# Designing an antibody Fv against a rhodanese domain-containing protein

The target is a rhodanese domain-containing protein from Cloacibacillus sp. An23.

Target sequence: MFAASCACAAAPERRGAALTPEAALEYMKSAENILIVDVASKANYERKHFDGAVNIPIEDLSGAEEDELYKKLPAGRPVLMHCRLGMIVPGACERLAALRPDITELSYIDGAPLFDEYNEWLAERGK

Starting Fv: VH: QVQLVQSGAEVKKPGASVKVSCKASGYTFTKYEMHWVRQAPGQGLEWMGEIDPDDGETNYNEKFKSRVTMTRDTSTSTVYMELSSLRSEDTAVYYCARSLGPLRTFLWGQGTTVTVSS VL: DIQMTQSPSSLSASVGDRVTITCRASQGVFSLLAWYQQKPGKAPKLLIYSATRLYTGVPSRFSGSGSGTDFTFTISSLQPEDIATYYCQQGFGDPVTFGQGTKLEIK

All structures and binding effects here are computed predictions, not measurements. Heavy and light chain residues carry the prefixes H: and L:, target residues carry none, and numbering is sequential along each chain.

## 1. H:E50->Q / H:P102->E / L:S31->D

Q: In the starting design, our first template, H:E50 in CDR-H2 hydrogen-bonds to N33, H:P102 in CDR-H3 rests against I34 and Y118, and L:S31 in CDR-L1 grazes Y45. What happens when all three change?

A: The combination is predicted to be very harmful, and no reliable pose emerges. Placing a carboxylate against nonpolar I34 may be costly, but this variant cannot separate the three swaps.

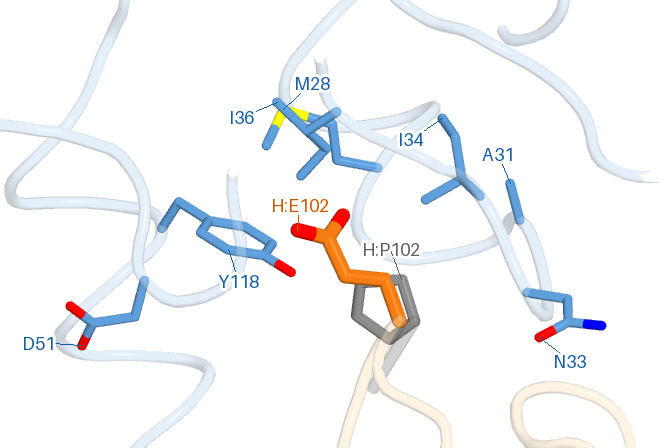
H:P102->E, laid onto the earlier pose near N33, I34 and Y118, with the old side chain gray, the new one orange and target residues blue. Here and below, any dashes link polar atoms that lie close in one sampled model; only those that persist from model to model count as bonds in the text.

## 2. L:F30->N

Q: The ring of L:F30 in CDR-L1 lies against V54, on a target strand. How does a small amide fare there?

A: This swap is predicted to be very harmful, leaving the model unsure where the Fv sits. Asparagine probably cannot cover the nonpolar valine as a ring does.

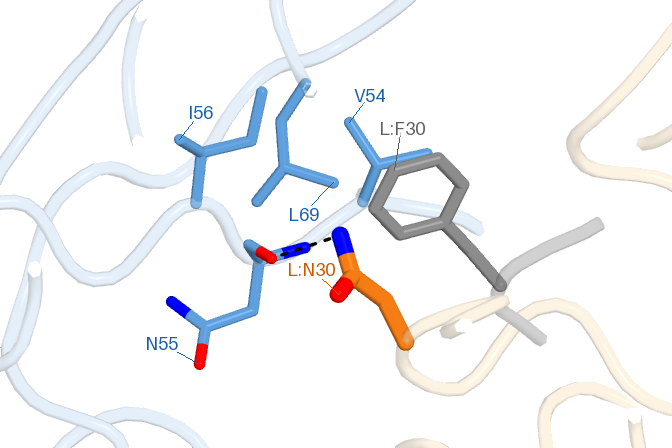
L:F30->N beside V54, N55, I56 and L69.

## 3. H:Y32->V

Q: H:Y32 in CDR-H1 lies along R125, near the target's C-terminus, and hydrogen-bonds to it. What does valine do here?

A: The change is predicted to be harmless but brings no clear gain, so the template stays. H:V32 only brushes E32 and R125, while L:F30 picks up N55 and L:Y49 picks up D51. Either the tyrosine contributes little or these contacts compensate.

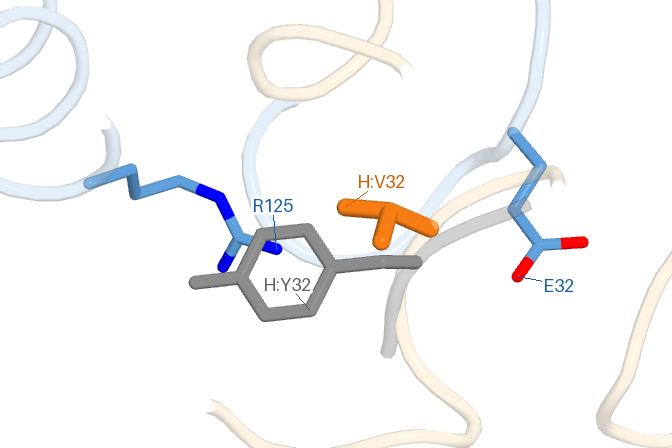
H:Y32->V with target residues E32 and R125.

## 4. L:S31->Y

Q: L:S31 makes only glancing contact with Y45, in a target helix. What follows from giving it an aromatic ring?

A: A very harmful effect is predicted, with no dependable pose. Tyrosine may crowd the interface or disturb CDR-L1, though there are no contacts to confirm either.

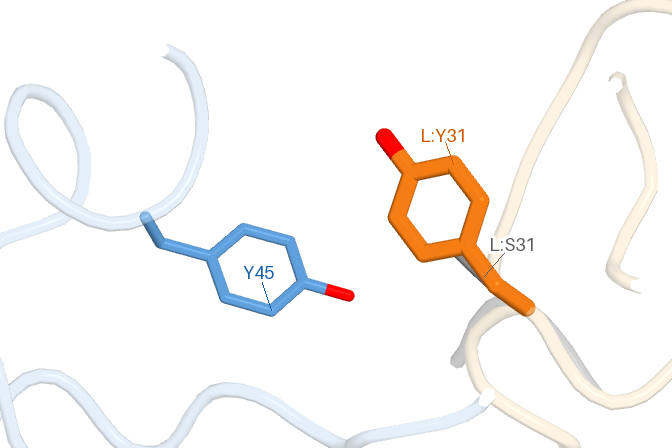
L:S31->Y next to Y45.

## 5. H:L107->V / L:F30->N / L:G91->N

Q: H:L107 in CDR-H3 skims G126, L:F30 covers V54, and the backbone of L:G91 in CDR-L3 hydrogen-bonds to R77. How do these swaps act together?

A: Together they are predicted to be very harmful, and the placement of the Fv is again uncertain. L:F30->N does this alone in variant 2, so we learn little about the other two.

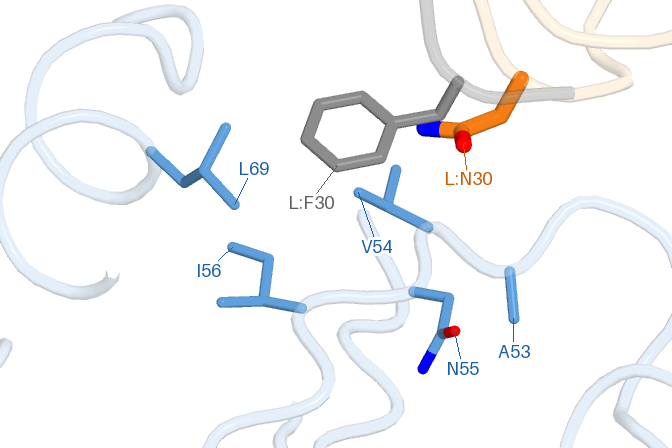
L:F30->N among A53, V54, N55, I56 and L69.

## 6. L:L32->T

Q: L:L32 in CDR-L1 nestles against G52 and V54. What is the effect of a shorter, more polar side chain?

A: Threonine is predicted to be very harmful and yields no trustworthy pose. Glycine leaves the target backbone exposed at G52, and leucine's shape probably fits that surface better.

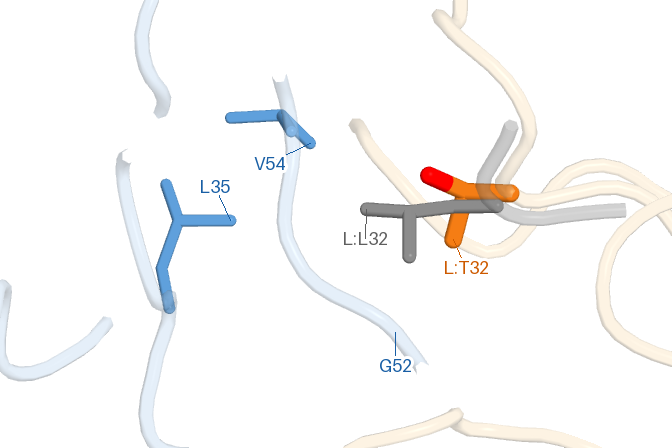
L:L32->T near L35, G52 and V54.

## 7. H:P102->L

Q: H:P102 meets I34, in a target loop, and Y118, in a helix. How does another nonpolar residue compare?

A: The prediction for leucine is very harmful, with no settled pose. Hydrophobicity alone seems insufficient, perhaps because proline also restrains the backbone of CDR-H3.

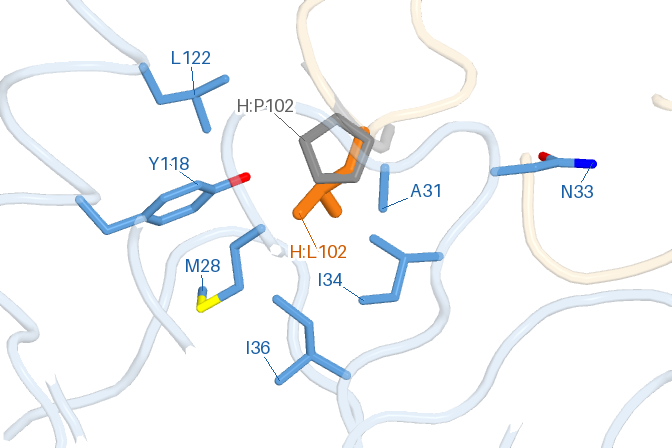
H:P102->L surrounded by M28, I34, I36, Y118 and L122.

## 8. H:P102->D

Q: What if a short acidic side chain takes proline's place against I34 and Y118?

A: Aspartate is also predicted to be very harmful, and the complex cannot be modelled reliably. It likely combines the loss of proline's restraint with the cost of shielding a charge from water.

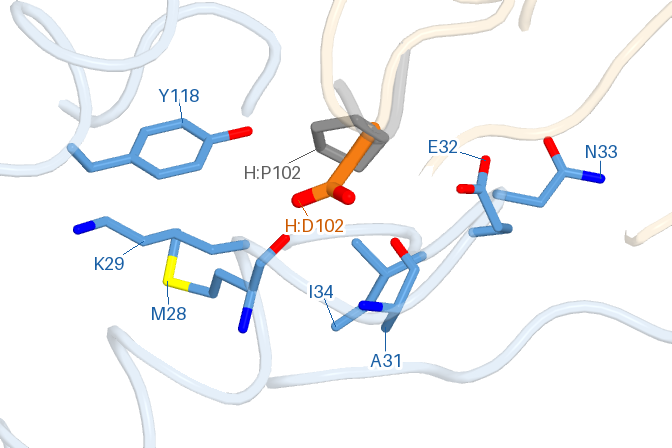
H:P102->D, laid onto the earlier pose near E32, N33, I34 and Y118.

## 9. H:P102->W

Q: How does tryptophan, the largest side chain, behave where H:P102 contacts I34 and Y118?

A: It is predicted to be harmful, though less so than leucine or aspartate. H:W102 touches I34, I36, G52 and Y118, and hydrogen-bonds to Y118. L:Y49 gains D51, but L:T56 loses its hydrogen bond to the A123 backbone. The broad ring's contacts may only partly repay the loss of proline's fit and rigidity.

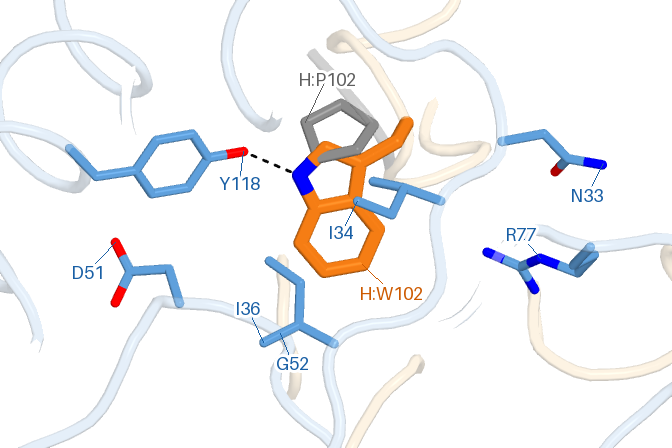
H:P102->W with I34, I36, G52 and Y118.

## 10. H:E33->I

Q: H:E33 in CDR-H1 presses on E32 and N33, with its negative charge close to that of E32. What does isoleucine change?

A: This swap is predicted to be helpful, and the variant becomes the template. H:I33 keeps the contact with E32, although H:R104 loses its hydrogen bond to N33. Relief of the repulsion between glutamates is the likely benefit.

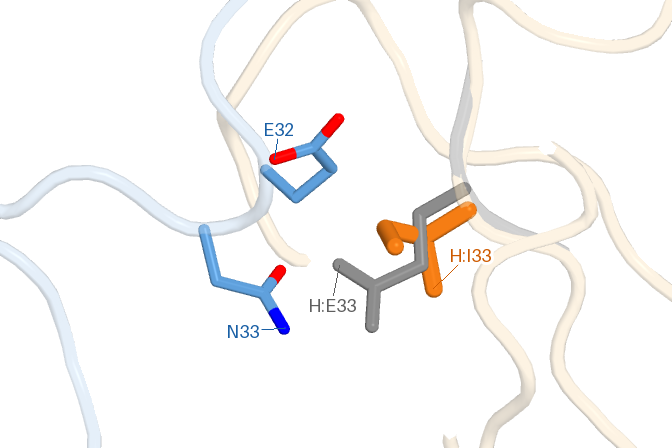
H:E33->I facing E32 and N33.

## 11. L:L32->M

Q: L:L32 still sits on G52 and V54. What happens with a longer, unbranched nonpolar side chain?

A: Methionine is predicted to be very harmful. L:M32 contacts L35 instead of G52 and V54. Taken with threonine, this suggests that the site depends on leucine's particular length and branching.

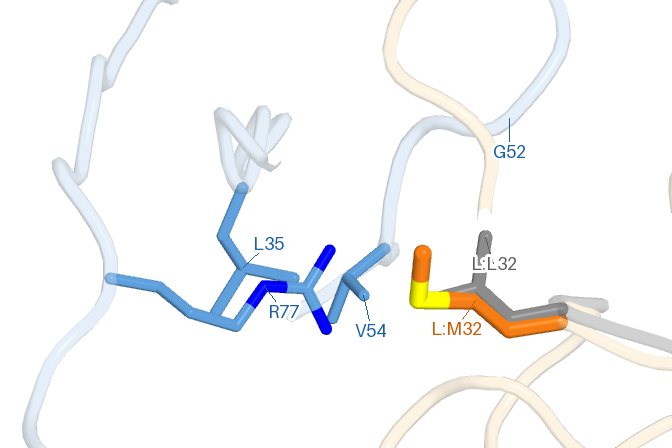
L:L32->M near L35, G52, V54 and R77.

## 12. H:G101->K / L:F30->Y / L:Y55->H

Q: H:G101 in CDR-H3 lightly touches W121, L122 and R125. L:F30 now lies on V54 and I56, and L:Y55 in CDR-L2 rests on G126. What do these three swaps do?

A: The set is predicted to be very helpful, and all three enter the template. H:K101 reaches S30 and E32, L:Y30 stays on V54, and L:H55 only grazes G126. H:S99 gains a hydrogen bond to E32, the H:L100 backbone gains one to R125, and H:P102 adds L122, while L:L32 loses V54.

Lysine plausibly suits the acidic E32, and tyrosine preserves the ring that asparagine lacks. No swap is tested alone, however, so none can take the credit.

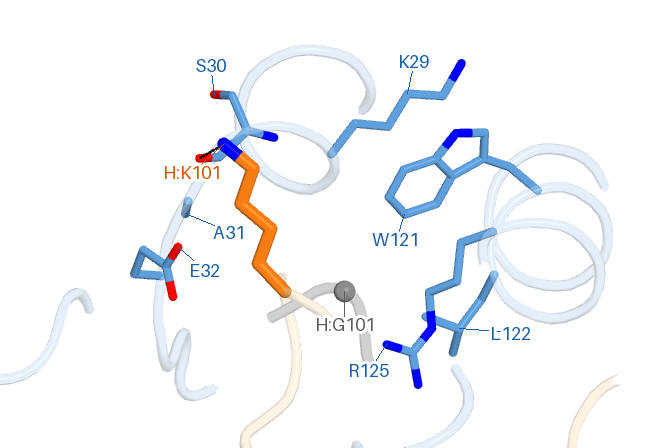
H:G101->K with S30, E32, W121, L122 and R125.

## 13. H:P102->G

Q: In this template, H:P102 contacts M28, Y118, W121 and L122, with backbone-to-backbone hydrogen bonding to N33 and I34. What comes of removing its side chain?

A: Glycine is predicted to be harmful. The pose shifts, and H:G102 merely brushes E32, I34 and R77. The H:S99 and H:L100 hydrogen bonds disappear, as does the contact of L:Y49 with L122. H:K101 gains W121, but H:D52 and H:D54 end up near the like charge of E32. Proline probably both fills this site and holds its neighbours in position.

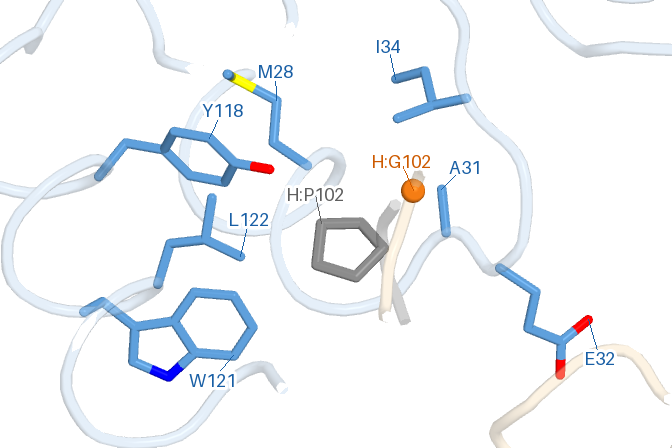
H:P102->G near E32, I34, Y118, W121 and L122.

## 14. L:G93->D

Q: L:G93 in CDR-L3 has no consistent contact with the target. What does aspartate do there?

A: A helpful effect is predicted, and the swap joins the template. L:D93 settles against P74 in a target loop, while L:F92 gives up V54 and L73. These contacts do not clearly explain the gain, though replacing glycine may steady CDR-L3.

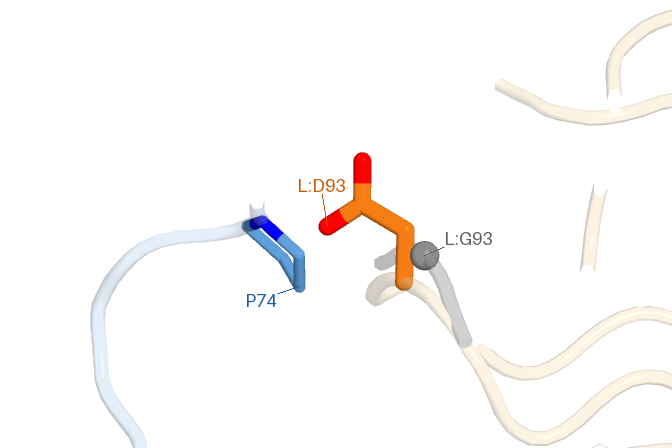
L:G93->D beside P74.

## 15. L:G91->S

Q: L:G91 hydrogen-bonds to R77 through its backbone. What difference does a small side chain make?

A: Serine is predicted to be harmless, with no clear benefit, and is not carried forward. The bond to R77 persists and L:F92 regains L73. Serine presumably is small enough to leave the backbone in place.

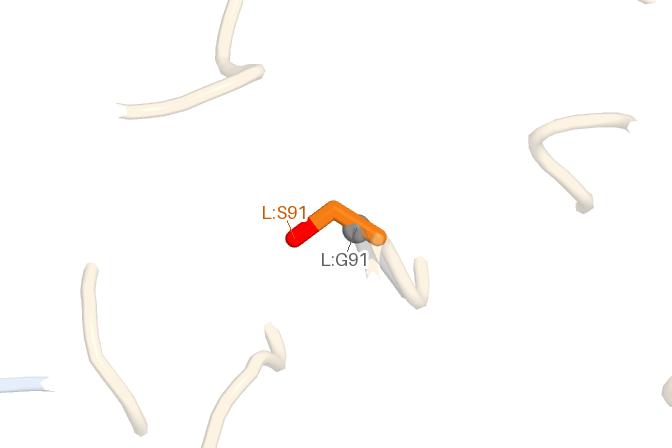
Close-up of L:G91->S, with no target residue near enough to be drawn.

## What this target wants from a binder

The best design is variant 14, carrying H:E33->I / H:G101->K / L:F30->Y / L:Y55->H / L:G93->D. Its interface is modelled with confidence, and it is predicted to be far better than the start.

Final Fv: VH: QVQLVQSGAEVKKPGASVKVSCKASGYTFTKYIMHWVRQAPGQGLEWMGEIDPDDGETNYNEKFKSRVTMTRDTSTSTVYMELSSLRSEDTAVYYCARSLKPLRTFLWGQGTTVTVSS VL: DIQMTQSPSSLSASVGDRVTITCRASQGVYSLLAWYQQKPGKAPKLLIYSATRLHTGVPSRFSGSGSGTDFTFTISSLQPEDIATYYCQQGFDDPVTFGQGTKLEIK

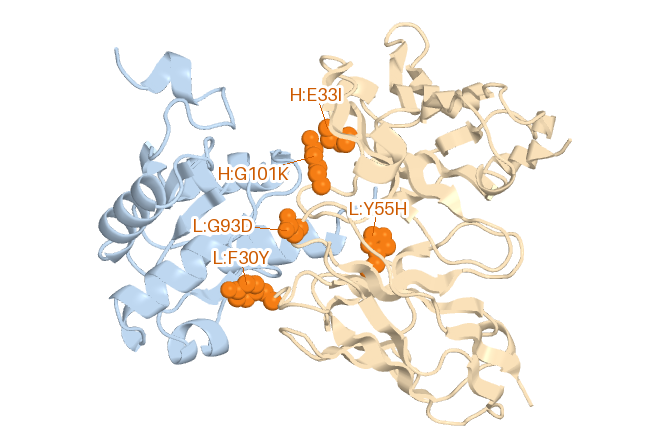
The final complex, with the target pale blue, the binder pale orange and side chains that differ from the start as orange spheres.

The predictions favor a CDR-H3 built around H:P102, which fits against I34, Y118, W121 and L122 and bonds to the target backbone at N33 and I34. Every replacement tried, whether small, acidic, aliphatic or aromatic, is predicted to be harmful. H:L103 and L:Y49 add packing on L122.

Near E32, the predictions favor uncharged isoleucine over glutamate at H:33. H:S99 offers E32 a hydrogen bond and H:K101 a nearby positive charge, although the lysine's own contribution is unresolved.

On the light chain, they favor an aromatic ring at L:30 over V54, leucine at L:32 against G52, and aspartate over glycine at L:93 beside P74. Glycine or serine at L:91 keeps the backbone bond to R77. L:R53 forms a salt bridge with D51, but its importance is untested.

The choices to avoid, by these predictions, are an acid facing E32, asparagine at L:30, a bulky tyrosine at L:31, threonine or methionine at L:32, and giving up the proline at H:102.